# Fitting a nanobody to an acidic site on a DUF2202 protein

The site on the DUF2202 domain-containing protein from Clostridiaceae posed a mixed chemical problem. Its helices and adjoining loop placed many carboxylates among aromatic and aliphatic side chains, so a binder had to cover nonpolar surface while accommodating charges that are costly to remove from water. All structures and binding effects described here were computed, and none was measured experimentally.

Target sequence: MYGAIRSKLDNDLTLEKMLIYAIEDEYLARTEYELALKSLGDEKPFNSIINSEVHHINWLKELLQKYNIPIPEDRSYEFLKMPSSLDEALEYGIHAEIENIEMYERFLSHSLPEDVQEVFKKLRDSSKGHLLVLKNRKEKI

Starting nanobody (VHH): QLQLVESGGGLVQAGGSMRLSCAASRNIARYFFGWHRQAPGKQRELVAKIGEYFTDYADSVKGRFTISRDNTKNTVYLQMNSLKVEDTAVYYCAAWDYRSIDDYWGQGTQVTVSS

Folding the sequences together gives this model.
Amino acid sequence: MYGAIRSKLDNDLTLEKMLIYAIEDEYLARTEYELALKSLGDEKPFNSIINSEVHHINWLKELLQKYNIPIPEDRSYEFLKMPSSLDEALEYGIHAEIENIEMYERFLSHSLPEDVQEVFKKLRDSSKGHLLVLKNRKEKI
Amino acid sequence: QLQLVESGGGLVQAGGSMRLSCAASRNIARYFFGWHRQAPGKQRELVAKIGEYFTDYADSVKGRFTISRDNTKNTVYLQMNSLKVEDTAVYYCAAWDYRSIDDYWGQGTQVTVSS
């Protein structure tokens, strides 16, 4: 288990754990879109979304450093399947963004430092945007 | 956790048809499914896969095989038409979540195509 799915098993969320689950899930998102691009070529919307994920990871790295939490190694490639078609890649992305949004909604129900709360809100809202873009692309197929 | 049971295999003459079934022990809505096959002395190969909104096929079976799912029956099917001797293999049903390292596999069902 890794990222958002792993966080669902944790009934004792702390700031450190939430930051670790968050960066794990952003690592997963980057790798998932990377695999889609490897399989399908320079395909919309994956080529745009992946740039966003790099920024998300950097925001979380800054928070981890601020709170003296070691930045975890990216192990996301261990948890992902290579998609073989555009439809498959879109379906994986839609599921991923839904899980990511649900994770941040749960984290935001906890007491958080203001800076963490603001980053989690931005990440959740970005994933809502990604979800809409993926669903719109899926509808044109 | 998820149990998969294949059925429907057996002996069939070349040019014939056969339908394989894969019954799942619980709700399948979140899972992706694949049919794989392994002929004697060969590596296991993907034949077809299906999600909620996609299907995909190996080139060797395109136009002859059709994968489908019935979420109300928790069952995945492989309809095999125009069977050839080279389709002879043990056929396995597999399932996965998009972000799980654990794949679930059935025990397999033998398909034998005689000339």

Numbering ran sequentially along each chain, without an antibody scheme. Every mutation was in the binder, and each round was built on and compared with the reference, the best design up to that point.

## Round 1: p.Glu52His

Predicted affinity was essentially unchanged by p.Glu52His in CDR2. Glu52 had formed a backbone hydrogen bond with target Glu91 while holding a like charge nearby. Histidine kept that bond, removed the repulsion, and added packing and further hydrogen bonding to the same residue. These apparent gains did not explain the neutral result, and Glu52 stayed.

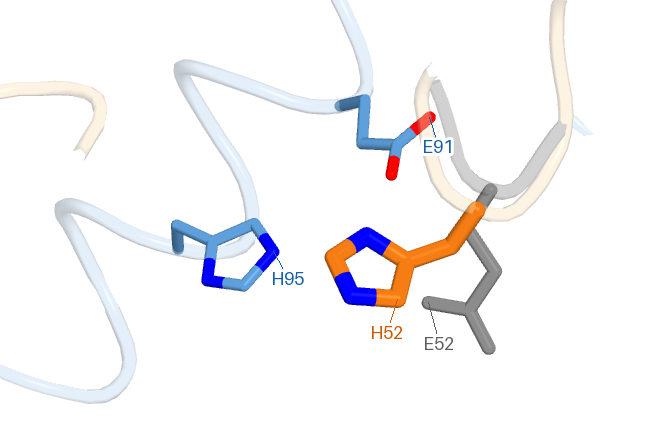
p.Glu52His beside target Glu91 and His95, with the old side chain gray, the new one orange and target residues blue. Each close-up shows one of several predicted models, with close polar atoms joined by dashes; the description keeps to bonds found in a majority of the models.

## Round 2: p.Lys49Gly

With p.Lys49Gly in CDR2, predicted affinity fell sharply. Lys49 had made a salt bridge to target Glu88 and a hydrogen bond to target Ser84, whereas the variant could not be placed reliably. Glycine offers neither reach nor charge, which suggested that the lysine helped anchor the loop.

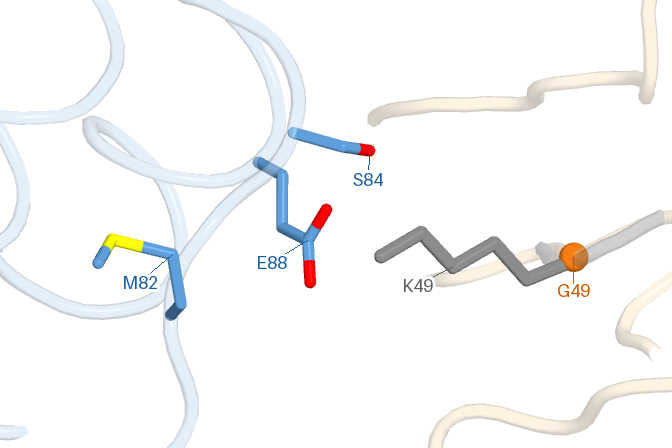
p.Lys49Gly laid onto the reference pose, near target Met82, Ser84 and Glu88.

## Round 3: p.Lys49Asn and p.Phe54Tyr

The CDR2 pair p.Lys49Asn and p.Phe54Tyr was predicted to weaken binding. Phe54 had lain against target Asp87, Glu88 and Glu91, but no dependable pose emerged to show the new contacts. A short, neutral asparagine cannot reproduce the lysine's salt bridge, although the tyrosine may also have contributed.

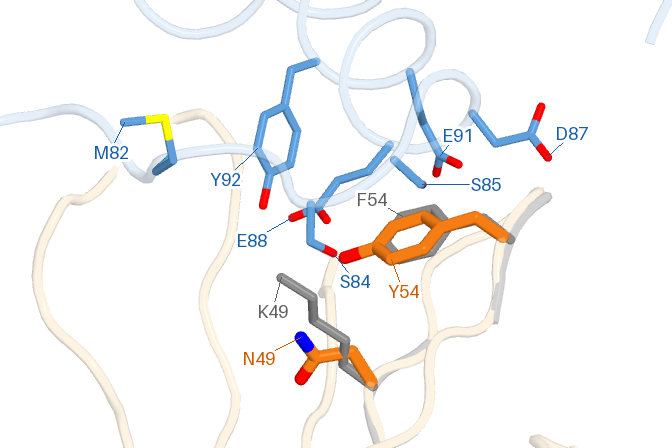
p.Lys49Asn and p.Phe54Tyr overlaid on the reference pose, near target Ser84, Asp87, Glu88 and Glu91.

## Round 4: p.Tyr98Lys and p.Arg99Met

In CDR3, p.Tyr98Lys with p.Arg99Met was strongly disfavored by the calculation. Tyr98 had rested on target Tyr92, His95 and Ala96. Arg99 had paired with target Asp25 and Glu32 while touching target Ile5, Leu28 and Leu80. The variant's placement was uncertain, plausibly because ring packing and charge pairing were removed together.

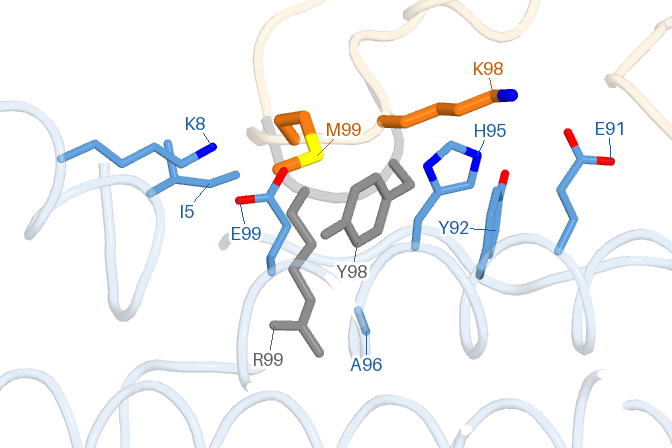
p.Tyr98Lys and p.Arg99Met laid onto the reference pose, near target Ile5, Tyr92, His95 and Ala96.

## Round 5: p.Glu52Arg and p.Phe54Val

The predicted effect of p.Glu52Arg and p.Phe54Val in CDR2 was strongly negative. Arginine might have complemented target Glu91, yet the model found no convincing arrangement. Valine may have covered too little of the helix that Phe54 had contacted, or arginine may have fitted poorly. The starting design remained the reference.

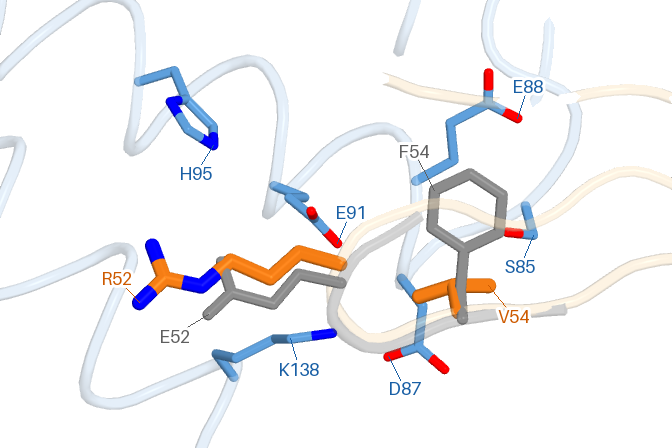
p.Glu52Arg and p.Phe54Val overlaid on the reference pose, near target Asp87, Glu88, Glu91 and His95.

## Round 6: p.Tyr98Phe

Predicted affinity rose with p.Tyr98Phe in CDR3. The ring still met target Tyr92, His95 and Ala96 and now reached target Glu99, although binder Arg99 lost its salt bridge to target Asp25. Tyrosine's hydroxyl had shown no hydrogen bond to the target, so removing it may have made the ring cheaper to bury. Phe98 was carried forward.

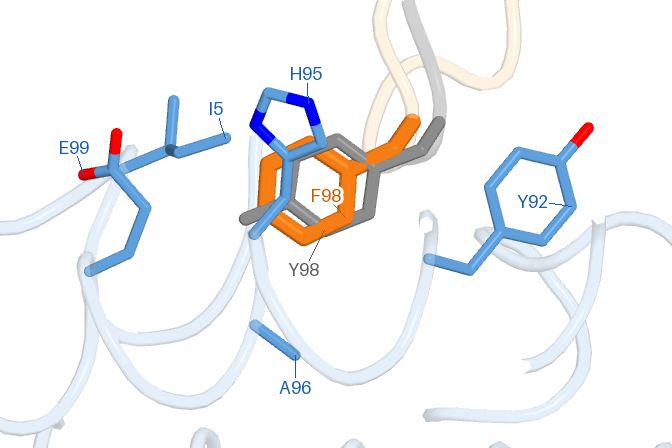
p.Tyr98Phe among target Tyr92, His95, Ala96 and Glu99.

## Round 7: p.Asp97Glu and p.Ile101Pro

The calculation favored p.Asp97Glu with p.Ile101Pro in CDR3. Asp97 had grazed target Ile5, and Glu97 made no lasting contact. Proline, like isoleucine, lay against target Phe79. Binder Arg99 regained its bridge to target Asp25 and traded target Ile5 for Ala96, while binder Arg30 lost a bridge to target Glu99. Proline may have stiffened the loop usefully, but neither mutation was tested alone. Both entered the reference.

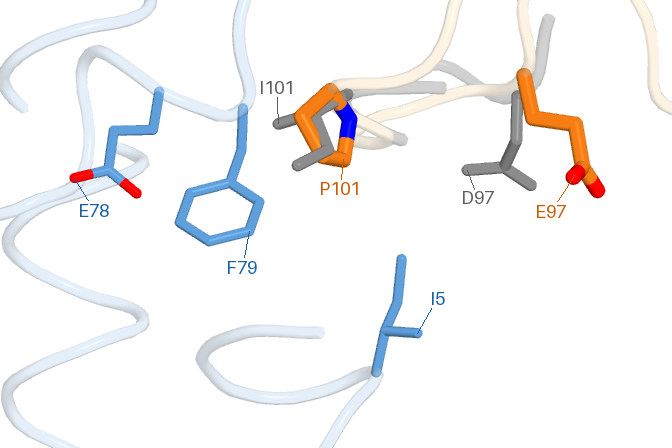
p.Asp97Glu and p.Ile101Pro with target Ile5, Glu78 and Phe79.

## Round 8: p.Asp102Glu

The predicted effect of p.Asp102Glu in CDR3 was neutral. Neither side chain engaged the target consistently, so lengthening it at the same charge probably mattered little. Asp102 was retained.

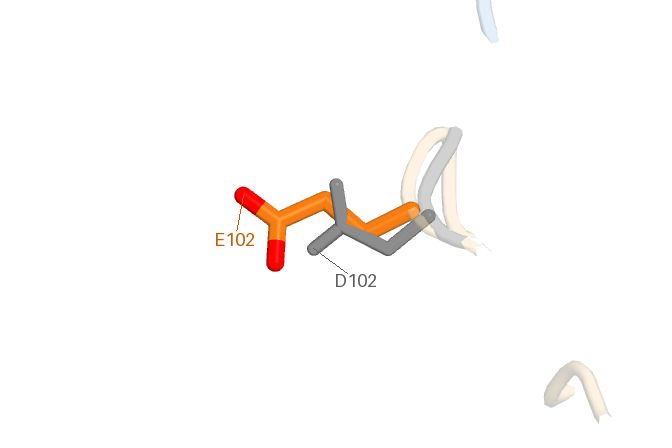
p.Asp102Glu, with no target residue near enough to draw.

## Round 9: p.Phe98Asp and p.Ser100Arg

The CDR3 variant carrying p.Phe98Asp and p.Ser100Arg was expected to be a much weaker binder. Asp98 still touched target Tyr92 but lost target His95 and Ala96, and it brought negative charge close to target Glu32. Ser100 had brushed target Phe79, whereas Arg100 met target Met1 and Ile5. Lost ring packing and new repulsion probably outweighed those contacts.

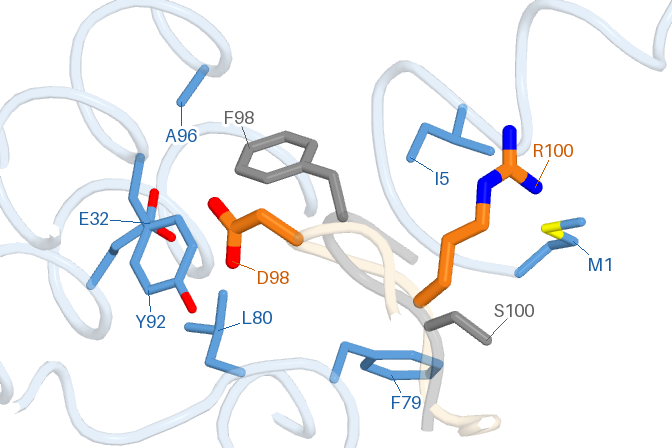
p.Phe98Asp and p.Ser100Arg near target Met1, Ile5, Glu32 and Tyr92.

## Round 10: p.Phe32Met and p.Trp96Met

Combining p.Phe32Met in CDR1 with p.Trp96Met in CDR3 made predicted affinity fall steeply. Binder residue 32 stayed on target Tyr92 but exchanged target Glu91 for Glu88. Trp96 had leaned on target Lys81 and hydrogen-bonded to target Tyr92, while Met96 held no persistent contact. Flexible chains seemed poor substitutes for broad rings, though their separate costs were unknown.

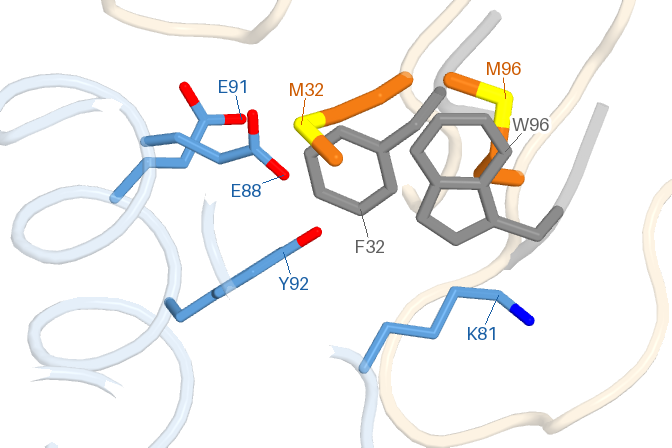
p.Phe32Met and p.Trp96Met with target Lys81, Glu88, Glu91 and Tyr92.

## Round 11: p.Phe54Trp and p.Arg99Ile

Together, p.Phe54Trp in CDR2 and p.Arg99Ile in CDR3 were predicted to weaken binding greatly. Trp54 preserved the earlier packing and added a hydrogen bond to target Glu91, although binder Tyr53 lost its backbone bond there. Ile99 found nonpolar partners in target Ile5, Leu28 and Phe79 but could not pair with target Asp25 and Glu32. Leaving those acids uncompensated was a likely cost.

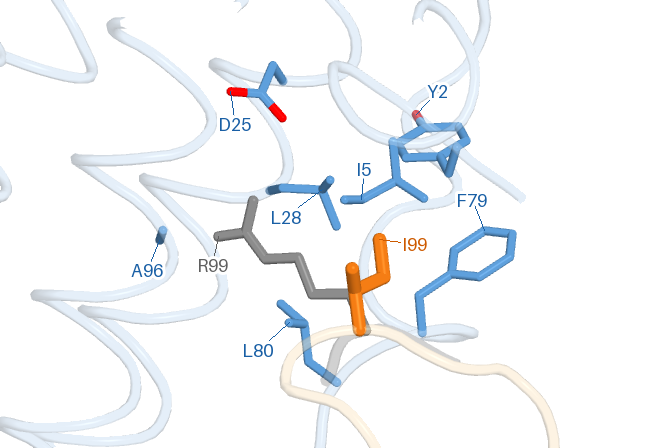
p.Arg99Ile among target Ile5, Asp25, Leu28 and Phe79.

## Round 12: p.Phe32Tyr and p.Asp56Asn

For p.Phe32Tyr in CDR1 with p.Asp56Asn in CDR2, the predicted effect was positive. Tyr32 remained against target Tyr92 but no longer touched target Glu91. Asp56 had hydrogen-bonded to target Ser84 and Ser85 while sitting near the like charge of target Glu88. Asn56 rested against the first serine and hydrogen-bonded to the second and to the glutamate. Turning repulsion into a hydrogen bond plausibly helped, though the credit could not be divided. Both mutations were kept.

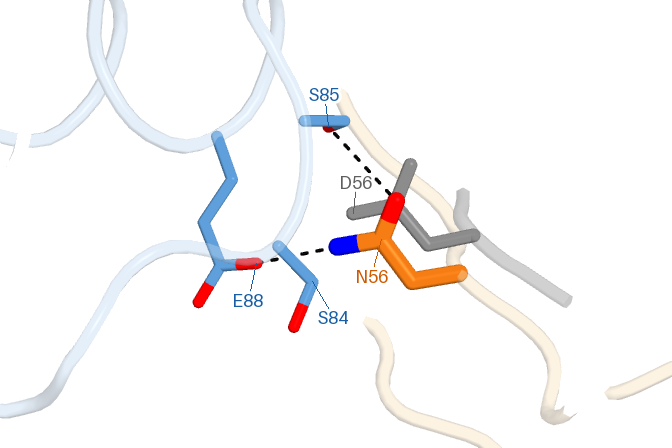
p.Asp56Asn beside target Ser84, Ser85 and Glu88.

## Round 13: p.Gly51Ser

The calculation strongly disfavored p.Gly51Ser in CDR2. Glycine had only skimmed target Glu91, and serine made no stable contact, but the binder shifted. Binder Lys49 lost its hydrogen bond to target Ser84 and gained a bridge to target Glu91, which lost its backbone bond with binder Glu52. Binder Tyr32 picked up target His95. The original fit may have depended on glycine's small size or backbone freedom.

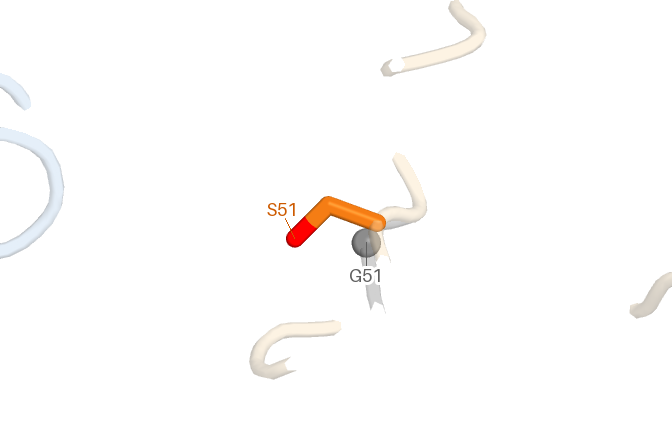
p.Gly51Ser with the old binder laid onto the new pose and no target residue near enough to draw.

## Round 14: p.Phe98Trp and p.Asp103Gly

A large fall in predicted affinity followed p.Phe98Trp and p.Asp103Gly in CDR3. Trp98 retained the phenylalanine's partners and added target Ile5, while binder Arg99 lost contact with target Ala96. Gly103 gave up the salt bridge to target Lys81. The missing charge pair, crowding by the larger ring, or both could have been responsible.

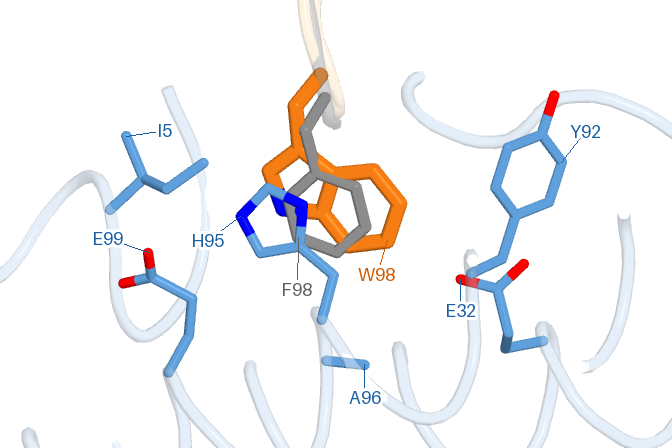
p.Phe98Trp among target Ile5, Tyr92, His95 and Ala96.

## Round 15: p.Phe54Tyr and p.Ser100Phe

With p.Phe54Tyr in CDR2 and p.Ser100Phe in CDR3, the design was expected to be a weaker binder. Tyr54 stayed on the acidic helix and gained a backbone hydrogen bond with target Glu91, but lost target Tyr92. Phe100 reached target Met1 and Ile5, while neighboring binder Arg99 lost target Asp25 and Ala96. The added bulk may have disturbed that arginine, though Tyr54 could not be excluded as a cause.

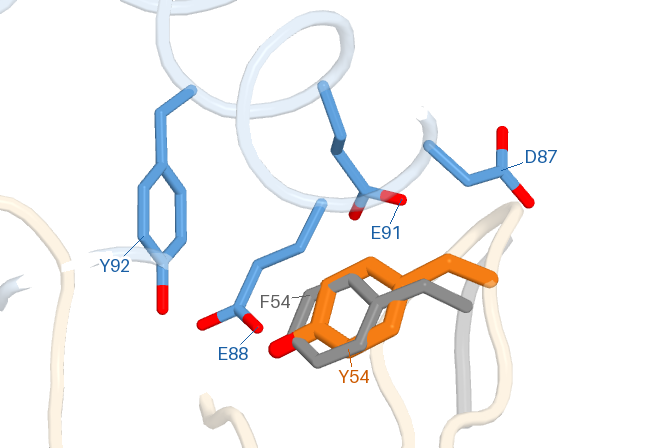
p.Phe54Tyr beside target Asp87, Glu88, Glu91 and Tyr92.

## Round 16: p.Tyr32Leu and p.Asn56Gln

Pairing p.Tyr32Leu in CDR1 with p.Asn56Gln in CDR2 had a strongly negative predicted effect. Leu32 still touched target Tyr92. Gln56 hydrogen-bonded to target Ser84 in place of Ser85 and Glu88. Gains elsewhere, including a bridge from binder Arg30 to target Glu99, did not compensate. The longer amide may have overshot its partners, and leucine may have packed less well than a ring.

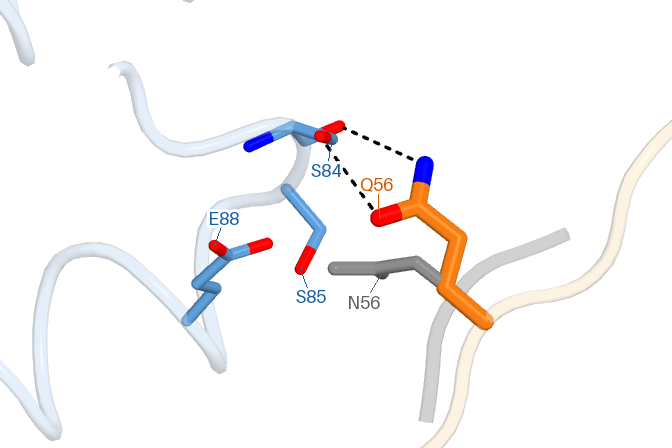
p.Asn56Gln beside target Ser84, Ser85 and Glu88.

## Round 17: p.Tyr32Phe and p.Trp96His

The mutations p.Tyr32Phe in CDR1 and p.Trp96His in CDR3 were predicted to weaken binding severely. Phe32 again touched target Glu91 as well as Tyr92, and His96 kept the tryptophan's contact with target Lys81. The contacts did not explain so large a loss, although histidine offers less nonpolar surface. Neither mutation was kept.

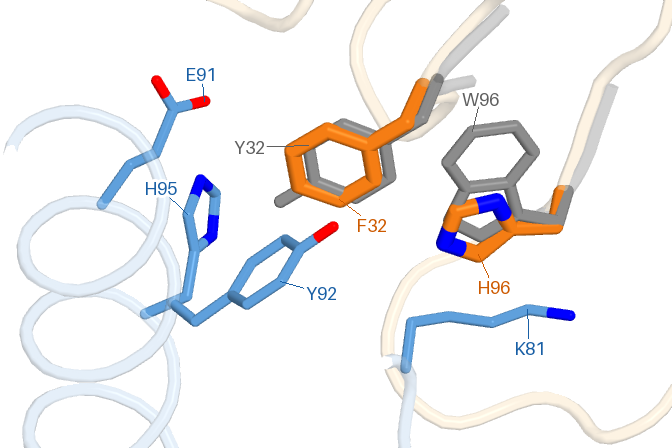
p.Tyr32Phe and p.Trp96His with target Lys81, Glu91, Tyr92 and His95.

## The resulting design

The best design came from round 12 and carried p.Phe32Tyr, p.Asp56Asn, p.Asp97Glu, p.Tyr98Phe and p.Ile101Pro. It was expected to be a much stronger binder than the starting nanobody, and its interface was modelled with confidence.

Final sequence: QLQLVESGGGLVQAGGSMRLSCAASRNIARYYFGWHRQAPGKQRELVAKIGEYFTNYADSVKGRFTISRDNTKNTVYLQMNSLKVEDTAVYYCAAWEFRSPDDYWGQGTQVTVSS

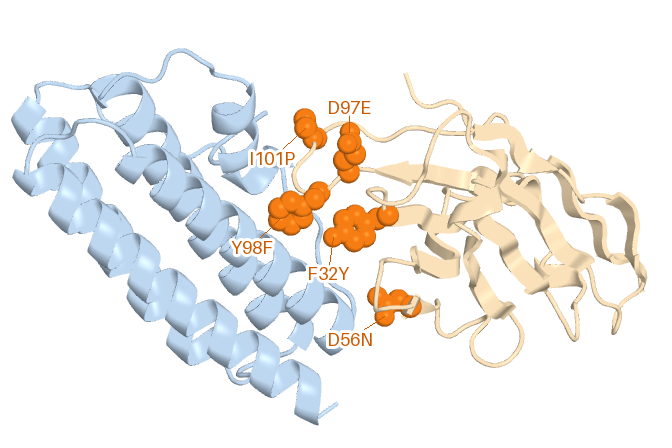
The whole final complex, with the target pale blue, the binder pale orange and side chains that differ from the start as orange spheres.

## What the predictions favored

The predictions favored complementary charges at separate parts of the site: binder Lys49 against target Glu88, binder Arg99 against target Asp25 and Glu32, and binder Asp103 against target Lys81. At binder position 56, they preferred a design with a short, neutral amide able to hydrogen-bond to target Ser85 and Glu88.

Rings supplied much of the packing. Binder Phe98 suited target Tyr92, His95 and Ala96 better than tyrosine did. The favored design also placed binder Tyr32 on target Tyr92, Phe54 along the acidic helix, Trp96 on target Lys81 and Pro101 on target Phe79.

The clearest changes to avoid were stripping the side chain from binder Lys49 and adding one at binder Gly51. Designs that neutralized binder Arg99 or Asp103, shrank the aromatic side chains or put a charge at position 98 were also disfavored. Those lessons, like the preferences at positions 32, 56 and 101, rested on paired mutations and were less certain for any single residue.